# Shaping a minibinder against a prolyl 4-hydroxylase domain

The target, a Fe(2+) 2OG dioxygenase domain protein of the prolyl 4-hydroxylase alpha subunit type from Hahella chejuensis: MSPASLTYMRFQQRPVQRLFAGYAASLTPDPPHEMLCQDMLLTALREQQYLRPHTDKGTGVKRHVCIVFYLSPDWREEDEGGLKIETPPGETIILSALFNRCIIFKPNLLHSVTPFARSAAGKVRYSQTIWYA

The starting 94-residue minibinder: MIYVFDVSVKKKKDGDFILRIDVRADNDDIKPTDFDIKDPKFKKEINDILKELEKYKNVDDSPLSKFSLVLFLFILLLESFFENSFRPFVYRRS

Predicted starting complex, target first:
Amino acid sequence: MSPASLTYMRFQQRPVQRLFAGYAASLTPDPPHEMLCQDMLLTALREQQYLRPHTDKGTGVKRHVCIVFYLSPDWREEDEGGLKIETPPGETIILSALFNRCIIFKPNLLHSVTPFARSAAGKVRYSQTIWYA
Amino acid sequence: MIYVFDVSVKKKKDGDFILRIDVRADNDDIKPTDFDIKDPKFKKEINDILKELEKYKNVDDSPLSKFSLVLFLFILLLESFFENSFRPFVYRRS
């Protein structure tokens, strides 16, 4: 079994998933009876791969909270490829994808992954995303 | 609101570990929190993970192998905190 597969199983089987569900519930002003992990995704982005501005809509289920872990140990601020989030009233924040950084936000906010700078040539931007609904 | 957590672990001279969590909520910095890891069980697990990570130091492997182990370390440290200190949101039901 690959190390990536072991990480995925660990997130599904460990009390940490329950802890993150608790954080997710604290961000929702009117949470459902029990907030559940709806999906998990491990992403690997290479140079010239980026995500256009979007919101995360689950099919038939409204996602309340998004949690992203960044897993690239050689990632530097100057590499760019940051998580860009637009917050009302029209403010924008860009958060670097630094190693062992965890970002928790509402996925209904418009967000994107910015293009990589040249200093990121040959690097892979790894992230683990978890959605709660 | 946007939370940002920056997490690191450092080994002390006496063999104990410090888990440091830096938290921001939107643009407001929240004081870093350090957790001393002294329990021999968790120290052994941390050392086992660090030894496993060393196997990948000089190998042309995918970083995902290393990160599975680092995330496992992070999860173990949160479980130690979770079981022994604080559970404000995960187990409360009305």
């Amino acid at each position: 079994m690959s190390p990536a597969s072991l990480t995925y199983m660990r997130f599904q089987q460990r009390p940490v998933q329950r802890l993150f569900a608790g954080y997710a519930a604290s961000l929702t002003p009117d949470p459902p009876h029990e907030m559940l992990c709806q999906d998990m995704l491990l992403t690997a982005l290479r140079e010239q791969q980026y995500l256009r501005p979007h919101t995360d809509k689950g099919t038939g289920v409204k996602r309340h909270v998004c949690i992203v872990f960044y897993l690239s140990p050689d990632w530097r601020e100057e590499d760019e490829g940051g998580l860009k989030i637009e917050t009302p009233p029209g403010e924008t924040i860009i958060l670097s994808a630094l190693f062992n950084r965890c970002i928790i936000f509402k996925p209904n906010l418009l967000h994107s992954v910015t293009p990589f700078a040249r200093s990121a040539a040959g690097k892979v931007r790894y992230s683990q995303t978890i959605w709660y609904a | 609101m946007i939370y940002v957590f920056d997490v690191s672990v450092k080994k002390k001279k006496d063999g104990d570990f410090i888990l440091r969590i830096d938290v921001r909520a939107d643009n407001d910095d929240i004081k870093p929190t350090d957790f001393d890891i002294k329990d021999p069980k968790f120290k052994k697990e941390i050392n086992d993970i660090l030894k496993e990570l060393e196997k990948y130091k000089n190998v042309d492997d995918s970083p995902l192998s290393k990160f599975s182990l680092v995330l496992f370390l992070f999860i173990l440290l949160l479980e130690s905190f979770f079981e022994n200190s604080f559970r404000p949101f995960v187990y409360r039901r009305s």

The binder's first strand pairs with target residues 100 to 104. Its second helix lies against the target's N-terminal helices and nearby Phe69. All structures and binding effects here are computed rather than measured, and may be mistaken.

Each round edits the parent sequence, the best design so far, and is judged against it. Edited residues are always the binder's, and the residues they touch are the target's.

## Round 1: Ser65→Ala + Phe72→Gln

In the second helix, Ser65 grazes target Pro3 and Phe72 rests against Arg10. Predicted affinity rises, and both edits enter the parent sequence. The binder shifts, with Ala65 packing on Pro3 and Gln72 making no stable contact. A methyl group may suit the nonpolar proline ring, though the edits' effects cannot be separated.

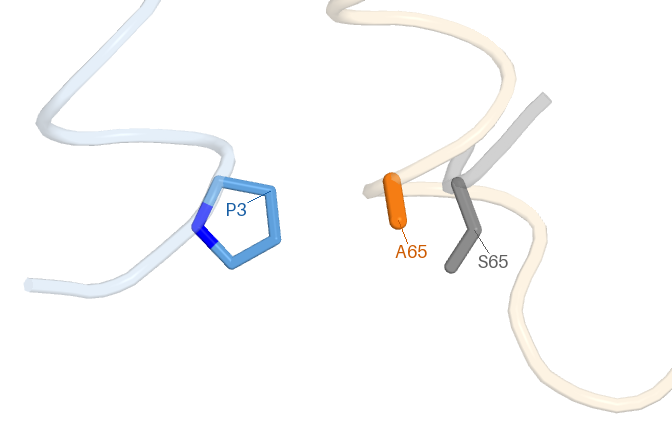
Ser65→Ala beside Pro3, with the old side chain gray, the new one orange and target residues blue. Throughout, dashed lines are the polar contacts of just the one model drawn; some don't hold up in repeat predictions, and the text doesn't count them.

## Round 2: Phe5→Gln + Ala65→Phe + Ile75→Phe + Phe86→Thr

Strand residue Phe5 touches target Tyr23 and Ile104, Ala65 touches Pro3, Ile75 touches Phe11 and Val16, and loop residue Phe86 touches Tyr23. Predicted affinity falls sharply, and the edits are dropped. No reliable pose emerges, so contacts cannot explain the loss.

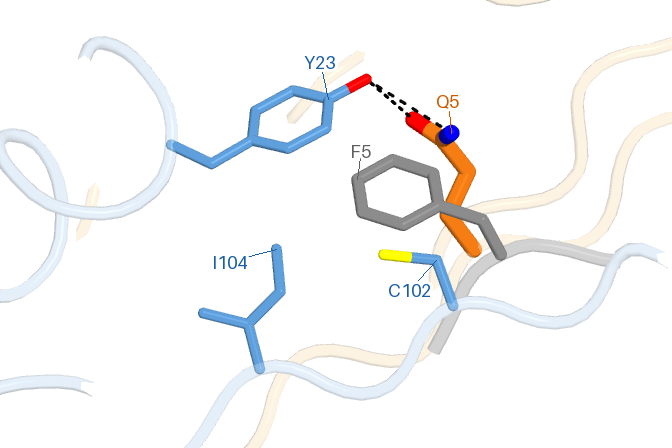
Phe5→Gln with target Tyr23, Cys102 and Ile104.

## Round 3: Phe5→Tyr + Leu71→Glu

Phe5 lies against target Tyr23 and Ile104, while helical Leu71 meets target Phe69, Leu71 and Gln128. The modelled interface deteriorates, so the parent stays. Tyr5 hydrogen-bonds to Tyr23 and Glu71 to Thr7, but position 71 loses Phe69. Burying a carboxylate here probably costs more than these bonds return.

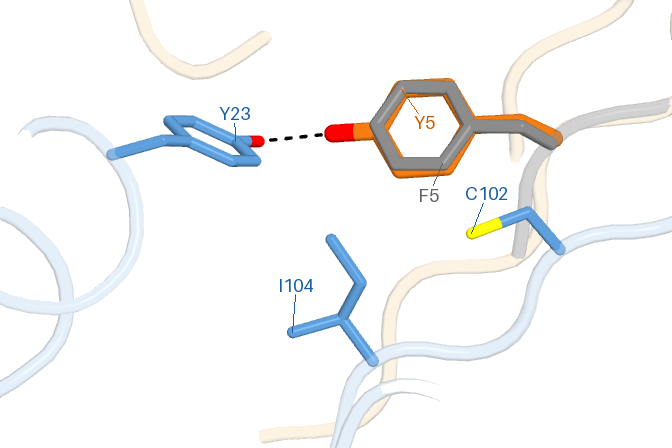
Phe5→Tyr with target Tyr23, Cys102 and Ile104.

## Round 4: Val4→Tyr + Asp6→Glu + Phe82→Tyr + Phe86→Tyr

Val4 contacts target Leu95 and Arg101, and Asp6 forms a salt bridge with that arginine. Phe82 covers Leu19, Gly22 and Tyr23, and Phe86 also reaches Tyr23. The set is predicted to weaken binding greatly and is discarded. All four side chains grow, so crowding is possible, but there is no trustworthy pose to check.

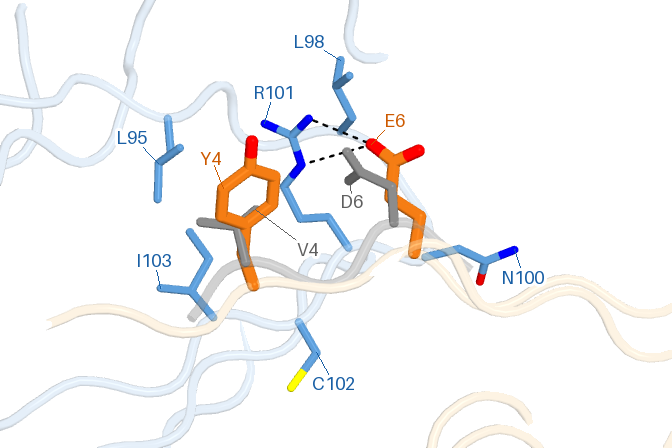
Val4→Tyr + Asp6→Glu near target Leu95, Arg101 and Cys102.

## Round 5: Phe5→Trp + Ala65→Met

Phe5 again starts against target Tyr23 and Ile104, and Ala65 against Pro3. Predicted affinity falls, and neither edit is kept. The larger replacements retain those partners, but binder Leu78 loses Tyr23 and binder Phe74 loses Asn100. The added bulk may hold the helix away.

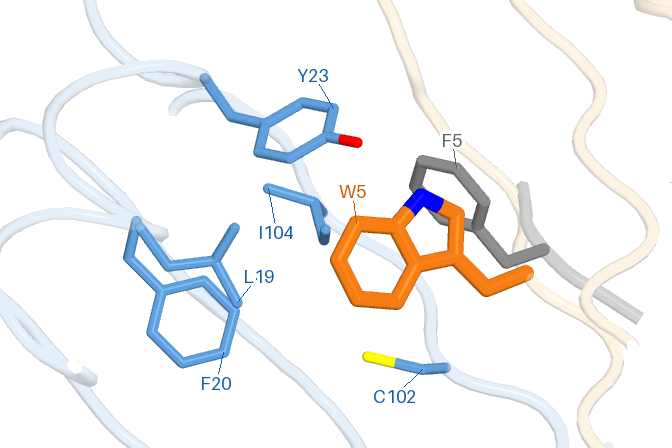
Phe5→Trp among target Leu19, Phe20, Tyr23, Cys102 and Ile104.

## Round 6: Ser68→Ala + Phe86→His

Helical Ser68 hydrogen-bonds to target Thr7, and Phe86 leans on Tyr23. The modelled interface deteriorates severely, so the parent stands. The binder moves, Ala68 only brushes Thr7, and His86 has no lasting partner. Either loss could matter.

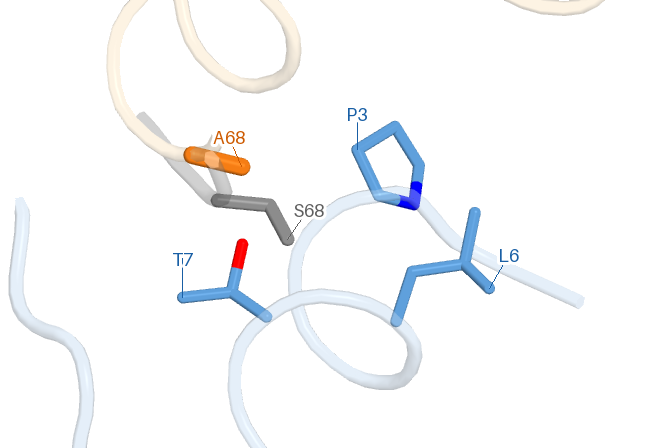
Ser68→Ala beside target Pro3, Leu6 and Thr7.

## Round 7: Phe5→Ile + Val7→Met + Val9→Tyr + Phe82→His

Phe5 and Val7 make backbone hydrogen bonds to target Cys102 and Asn100, while Val9 has no regular partner. Phe5 and Phe82 both touch Tyr23. Together the edits are predicted to improve binding, and all are carried forward.

The strand pairing survives, Ile5 still meets Tyr23, and Tyr9 stays free. His82 packs on Leu19 and hydrogen-bonds to Tyr23, while binder Glu45 gains a salt bridge with Arg10. Compact side chains at 5 and 82 may fit better around Tyr23, though no single edit can be credited.

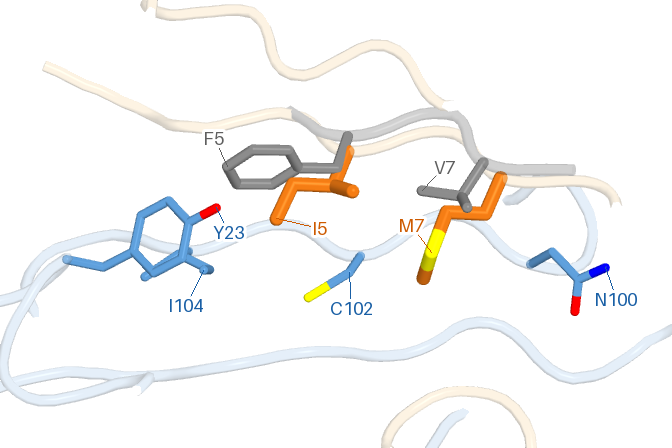
Phe5→Ile + Val7→Met with target Tyr23, Asn100, Cys102 and Ile104.

## Round 8: Ser68→Leu + His82→Pro

Ser68 sits by target Pro3 and Thr7, and His82 by Leu19 and Tyr23. Predicted affinity falls steeply, and the pair is rejected. Leu68 packs on Thr7, but Pro82 loses its contacts and the shifted binder gives up the Arg10 salt bridge. Proline may distort the helix, and leucine may crowd a site that held a small residue.

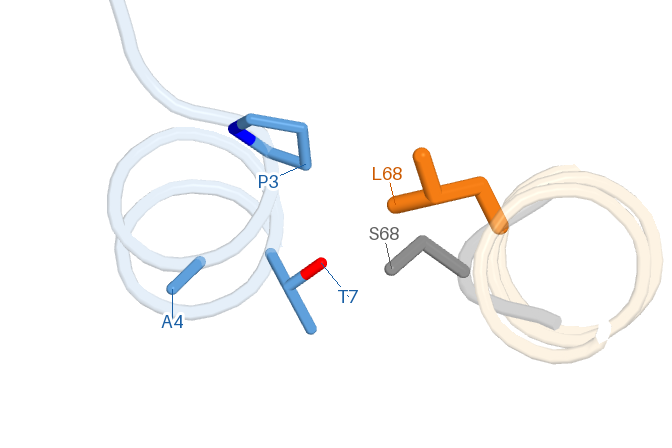
Ser68→Leu beside target Pro3, Ala4 and Thr7.

## Round 9: Tyr3→Phe + Ile75→Leu

Strand residue Tyr3 touches target Tyr23, Leu27 and Ile104 and hydrogen-bonds to Ser26. Ile75 meets Arg10, Phe11, Phe20 and Phe69. The modelled interface improves, and this becomes the parent sequence. Phe3 still packs on Tyr23, Ser26 and Leu27, so the hydroxyl seems dispensable. Leu75 trades Phe69 for Val16, and leucine's greater preference for helices may help.

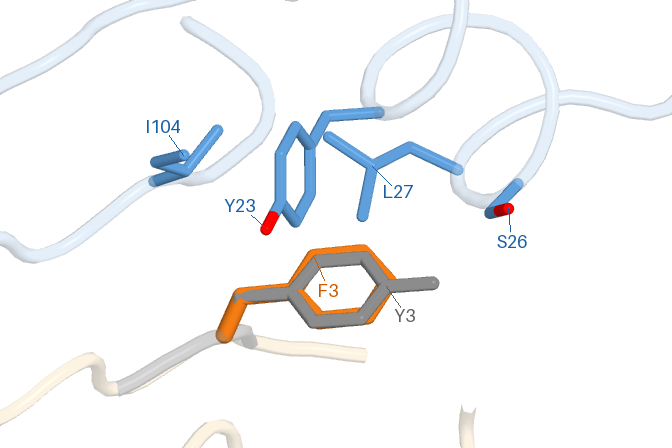
Tyr3→Phe with target Tyr23, Ser26, Leu27 and Ile104.

## Round 10: Phe3→Lys + Val4→Ile

Phe3 covers target Tyr23, Ser26 and Leu27, and Val4 touches Leu95 and Arg101. The pair is predicted to impair binding heavily and is not kept. Ile4 retains its partners, while Lys3 hydrogen-bonds to Ser26 but leaves Tyr23. The pose shifts and binder Met7 unpairs from Asn100. Replacing a ring with a charge on this largely nonpolar patch is the likelier cause.

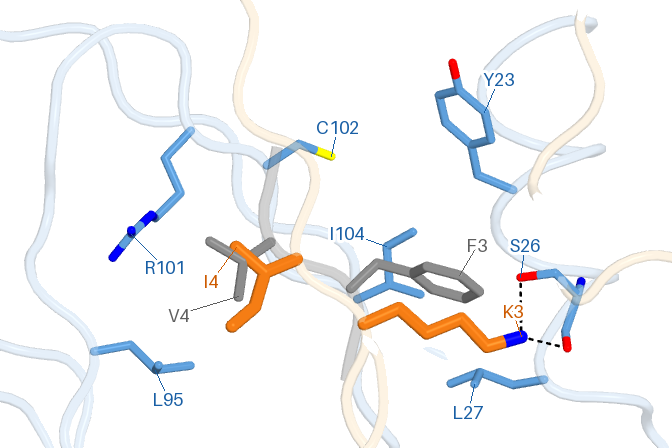
Phe3→Lys + Val4→Ile near target Tyr23, Ser26, Leu27, Leu95 and Arg101.

## Round 11: Val70→Trp + Leu71→Ser + Phe74→Gly + Leu75→Phe

Along the helix, Val70 touches target Phe99, Leu71 and Phe74 share Phe69, and Leu75 reaches Phe11, Val16 and Phe20. Predicted affinity falls, leaving the parent in place. Trp70 and Phe75 gain partners in a shifted pose, but Ser71 loses Phe69 and Gly74 hardly reaches it. The new rings apparently cannot make up for this hollow, and glycine may also loosen the helix.

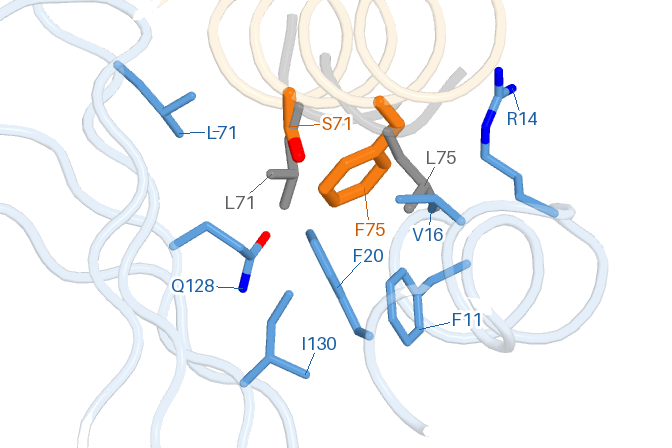
Leu75→Phe + Leu71→Ser near target Phe11, Val16, Phe20, Leu71 and Gln128.

## Round 12: Leu64→Arg + Phe89→Leu

Helical Leu64 skims target Leu42, and loop residue Phe89 rests on Tyr23. Predicted affinity is essentially unchanged, and the parent is retained. Arg64 brushes Pro3 and Leu42, and Leu89 brushes Ser26, suggesting that both positions are peripheral.

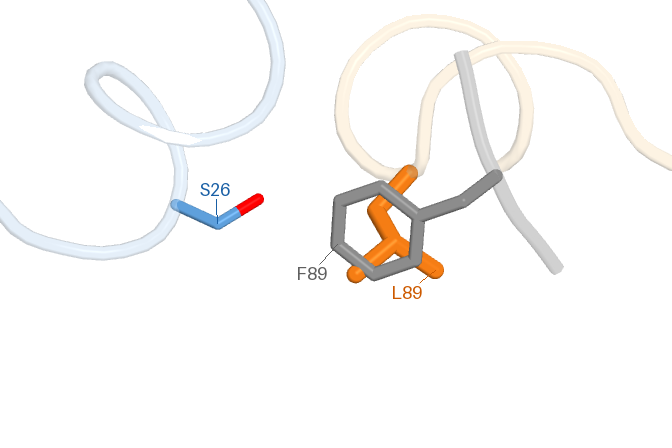
Phe89→Leu near target Ser26, with the old binder laid onto the new pose.

## Round 13: Phe74→Gln + Glu79→Leu

Phe74 lies on target Phe69 and Asn100, while Glu79 lightly touches Pro15, Val16 and Leu19. These edits are predicted to strengthen binding, and both join the parent sequence. Gln74 keeps the packing and adds hydrogen bonds to Asn100 and the backbone of target Tyr70. Leu79 settles on Pro15 and Leu19. Each plausibly matches its surroundings better, the amide meeting polar groups and the leucine a nonpolar surface.

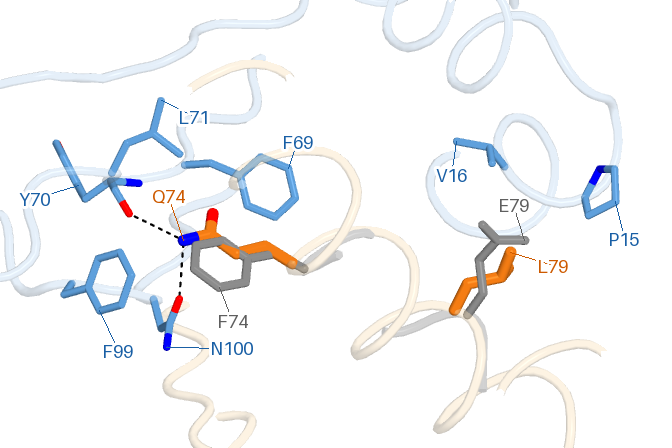
Phe74→Gln + Glu79→Leu near target Pro15, Val16, Phe69, Tyr70 and Asn100.

## Round 14: Ile2→Val + Ile18→Lys

Ile2, just before the first strand, contacts target Ile85, Thr87 and Phe105. Ile18, in the second strand, has no stable partner. The modelled interface is about as good as before, and the edits are set aside. Val2 swaps Thr87 for Ile93, a similar nonpolar fit, and Lys18 remains unengaged.

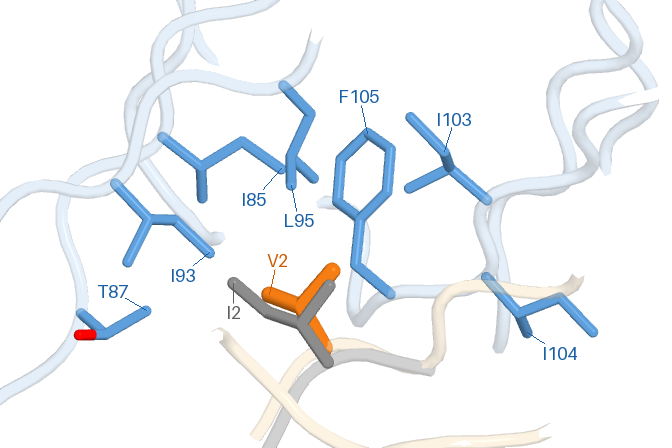
Ile2→Val near target Ile85, Thr87, Ile93 and Phe105.

## Round 15: Ser68→Ala + Arg87→Leu

Ser68 touches target Pro3 and Ala4 and has a backbone hydrogen bond with Thr7. Loop residue Arg87 makes no consistent contact. Predicted affinity holds level, so the parent stays. Ala68 packs on Pro3, and Leu87 is free. Since alanine is tolerated here, the loss in round 6 may reflect Phe86→His, although the parent has changed since.

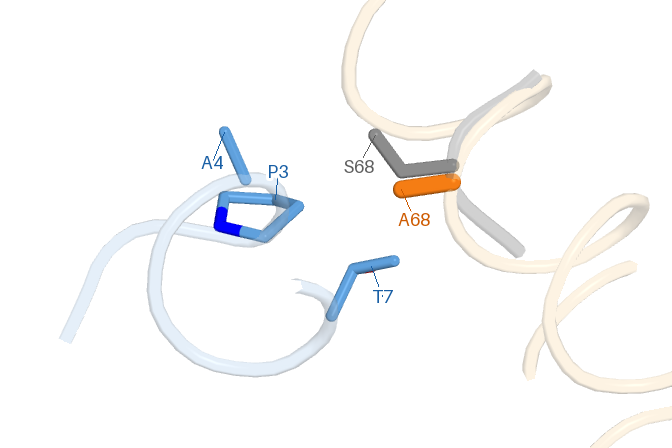
Ser68→Ala beside target Pro3, Ala4 and Thr7.

## Round 16: Pro63→Ile + Val90→Leu

Helical Pro63 rests on target Tyr126, while loop residue Val90 has no steady partner. Predicted binding barely changes, and neither edit is adopted. Ile63 keeps Tyr126 and Leu90 adds no contact, so either nonpolar side chain seems to serve at 63.

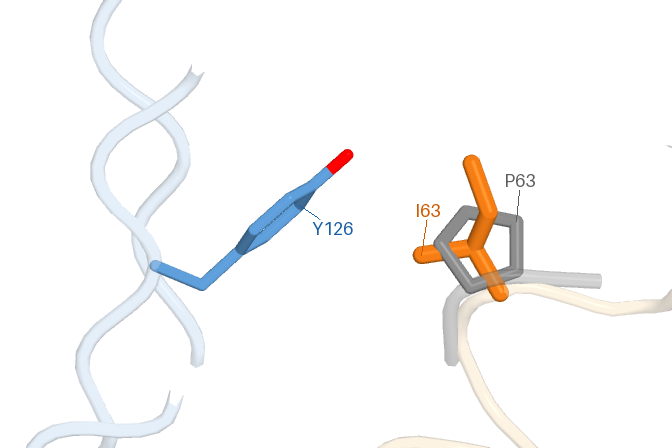
Pro63→Ile against target Tyr126.

## Round 17: Leu64→Met + Gln74→Thr + Leu79→Tyr + His82→Tyr

Leu64 touches target Ala4, Gln74 bonds to Tyr70 and Asn100, Leu79 covers Pro15 and Leu19, and His82 bonds to Tyr23. The modelled interface deteriorates greatly, and the set is dropped. Met64 moves to Pro3, Thr74 loses the Tyr70 bond, Tyr79 only grazes its partners, and Tyr82 packs without a hydrogen bond. Binder Phe3 and Ile5 also leave Tyr23. Threonine may be too short and the tyrosines too bulky.

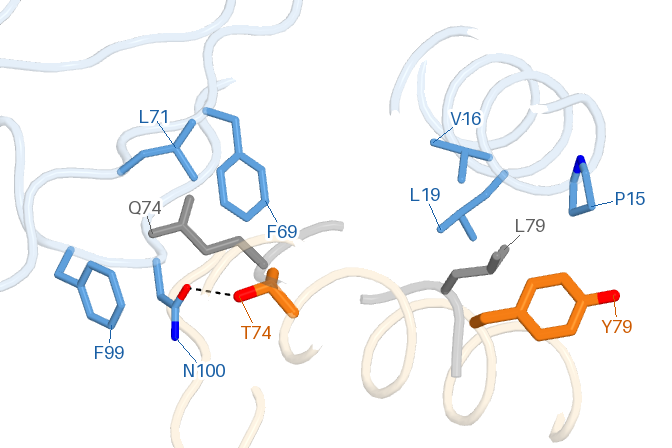
Gln74→Thr + Leu79→Tyr near target Pro15, Leu19, Phe69 and Asn100.

## What this target wants

The best design, from round 13, combines the edits of rounds 1, 7, 9 and 13: MIFVIDMSYKKKKDGDFILRIDVRADNDDIKPTDFDIKDPKFKKEINDILKELEKYKNVDDSPLAKFSLVLQLQLLLLLSFHENSFRPFVYRRS

Its predicted binding is far better than the starting design's, and its interface is modelled with confidence. Binder Gln72, initially unengaged, now hydrogen-bonds to target Thr7, Arg10 and the Pro3 backbone.

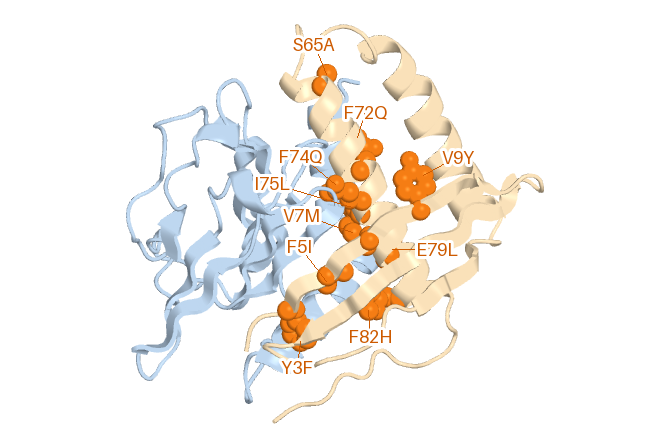
The final complex, with the target pale blue, the binder pale orange and side chains that differ from the start as orange spheres.

The predictions favor a binder strand paired through residues 3, 5 and 7 with target Ile104, Cys102 and Asn100. On that strand they favor an uncharged ring at 3 and a compact hydrophobe at 5, both against target Tyr23, with Val4 and Asp6 retained beside target Arg101.

On the binder's helix, they favor small residues at 65 and 68 near target Pro3, and leucines at 71, 75, 78 and 79 over the nonpolar face formed by target Phe11, Pro15, Val16, Leu19, Phe20 and Phe69. Gln72, Gln74 and His82 supply hydrogen bonds, and Glu45 pairs with target Arg10. Binder positions 2, 63, 64 and 89 appear more forgiving.

The predictions disfavor lysine at binder position 3, polar residues at 71, bulk at 65 or 68, phenylalanine at 75, proline or tyrosine at 82, and replacing Phe86. Each of these was tried alongside other edits, so the individual preferences remain inferences.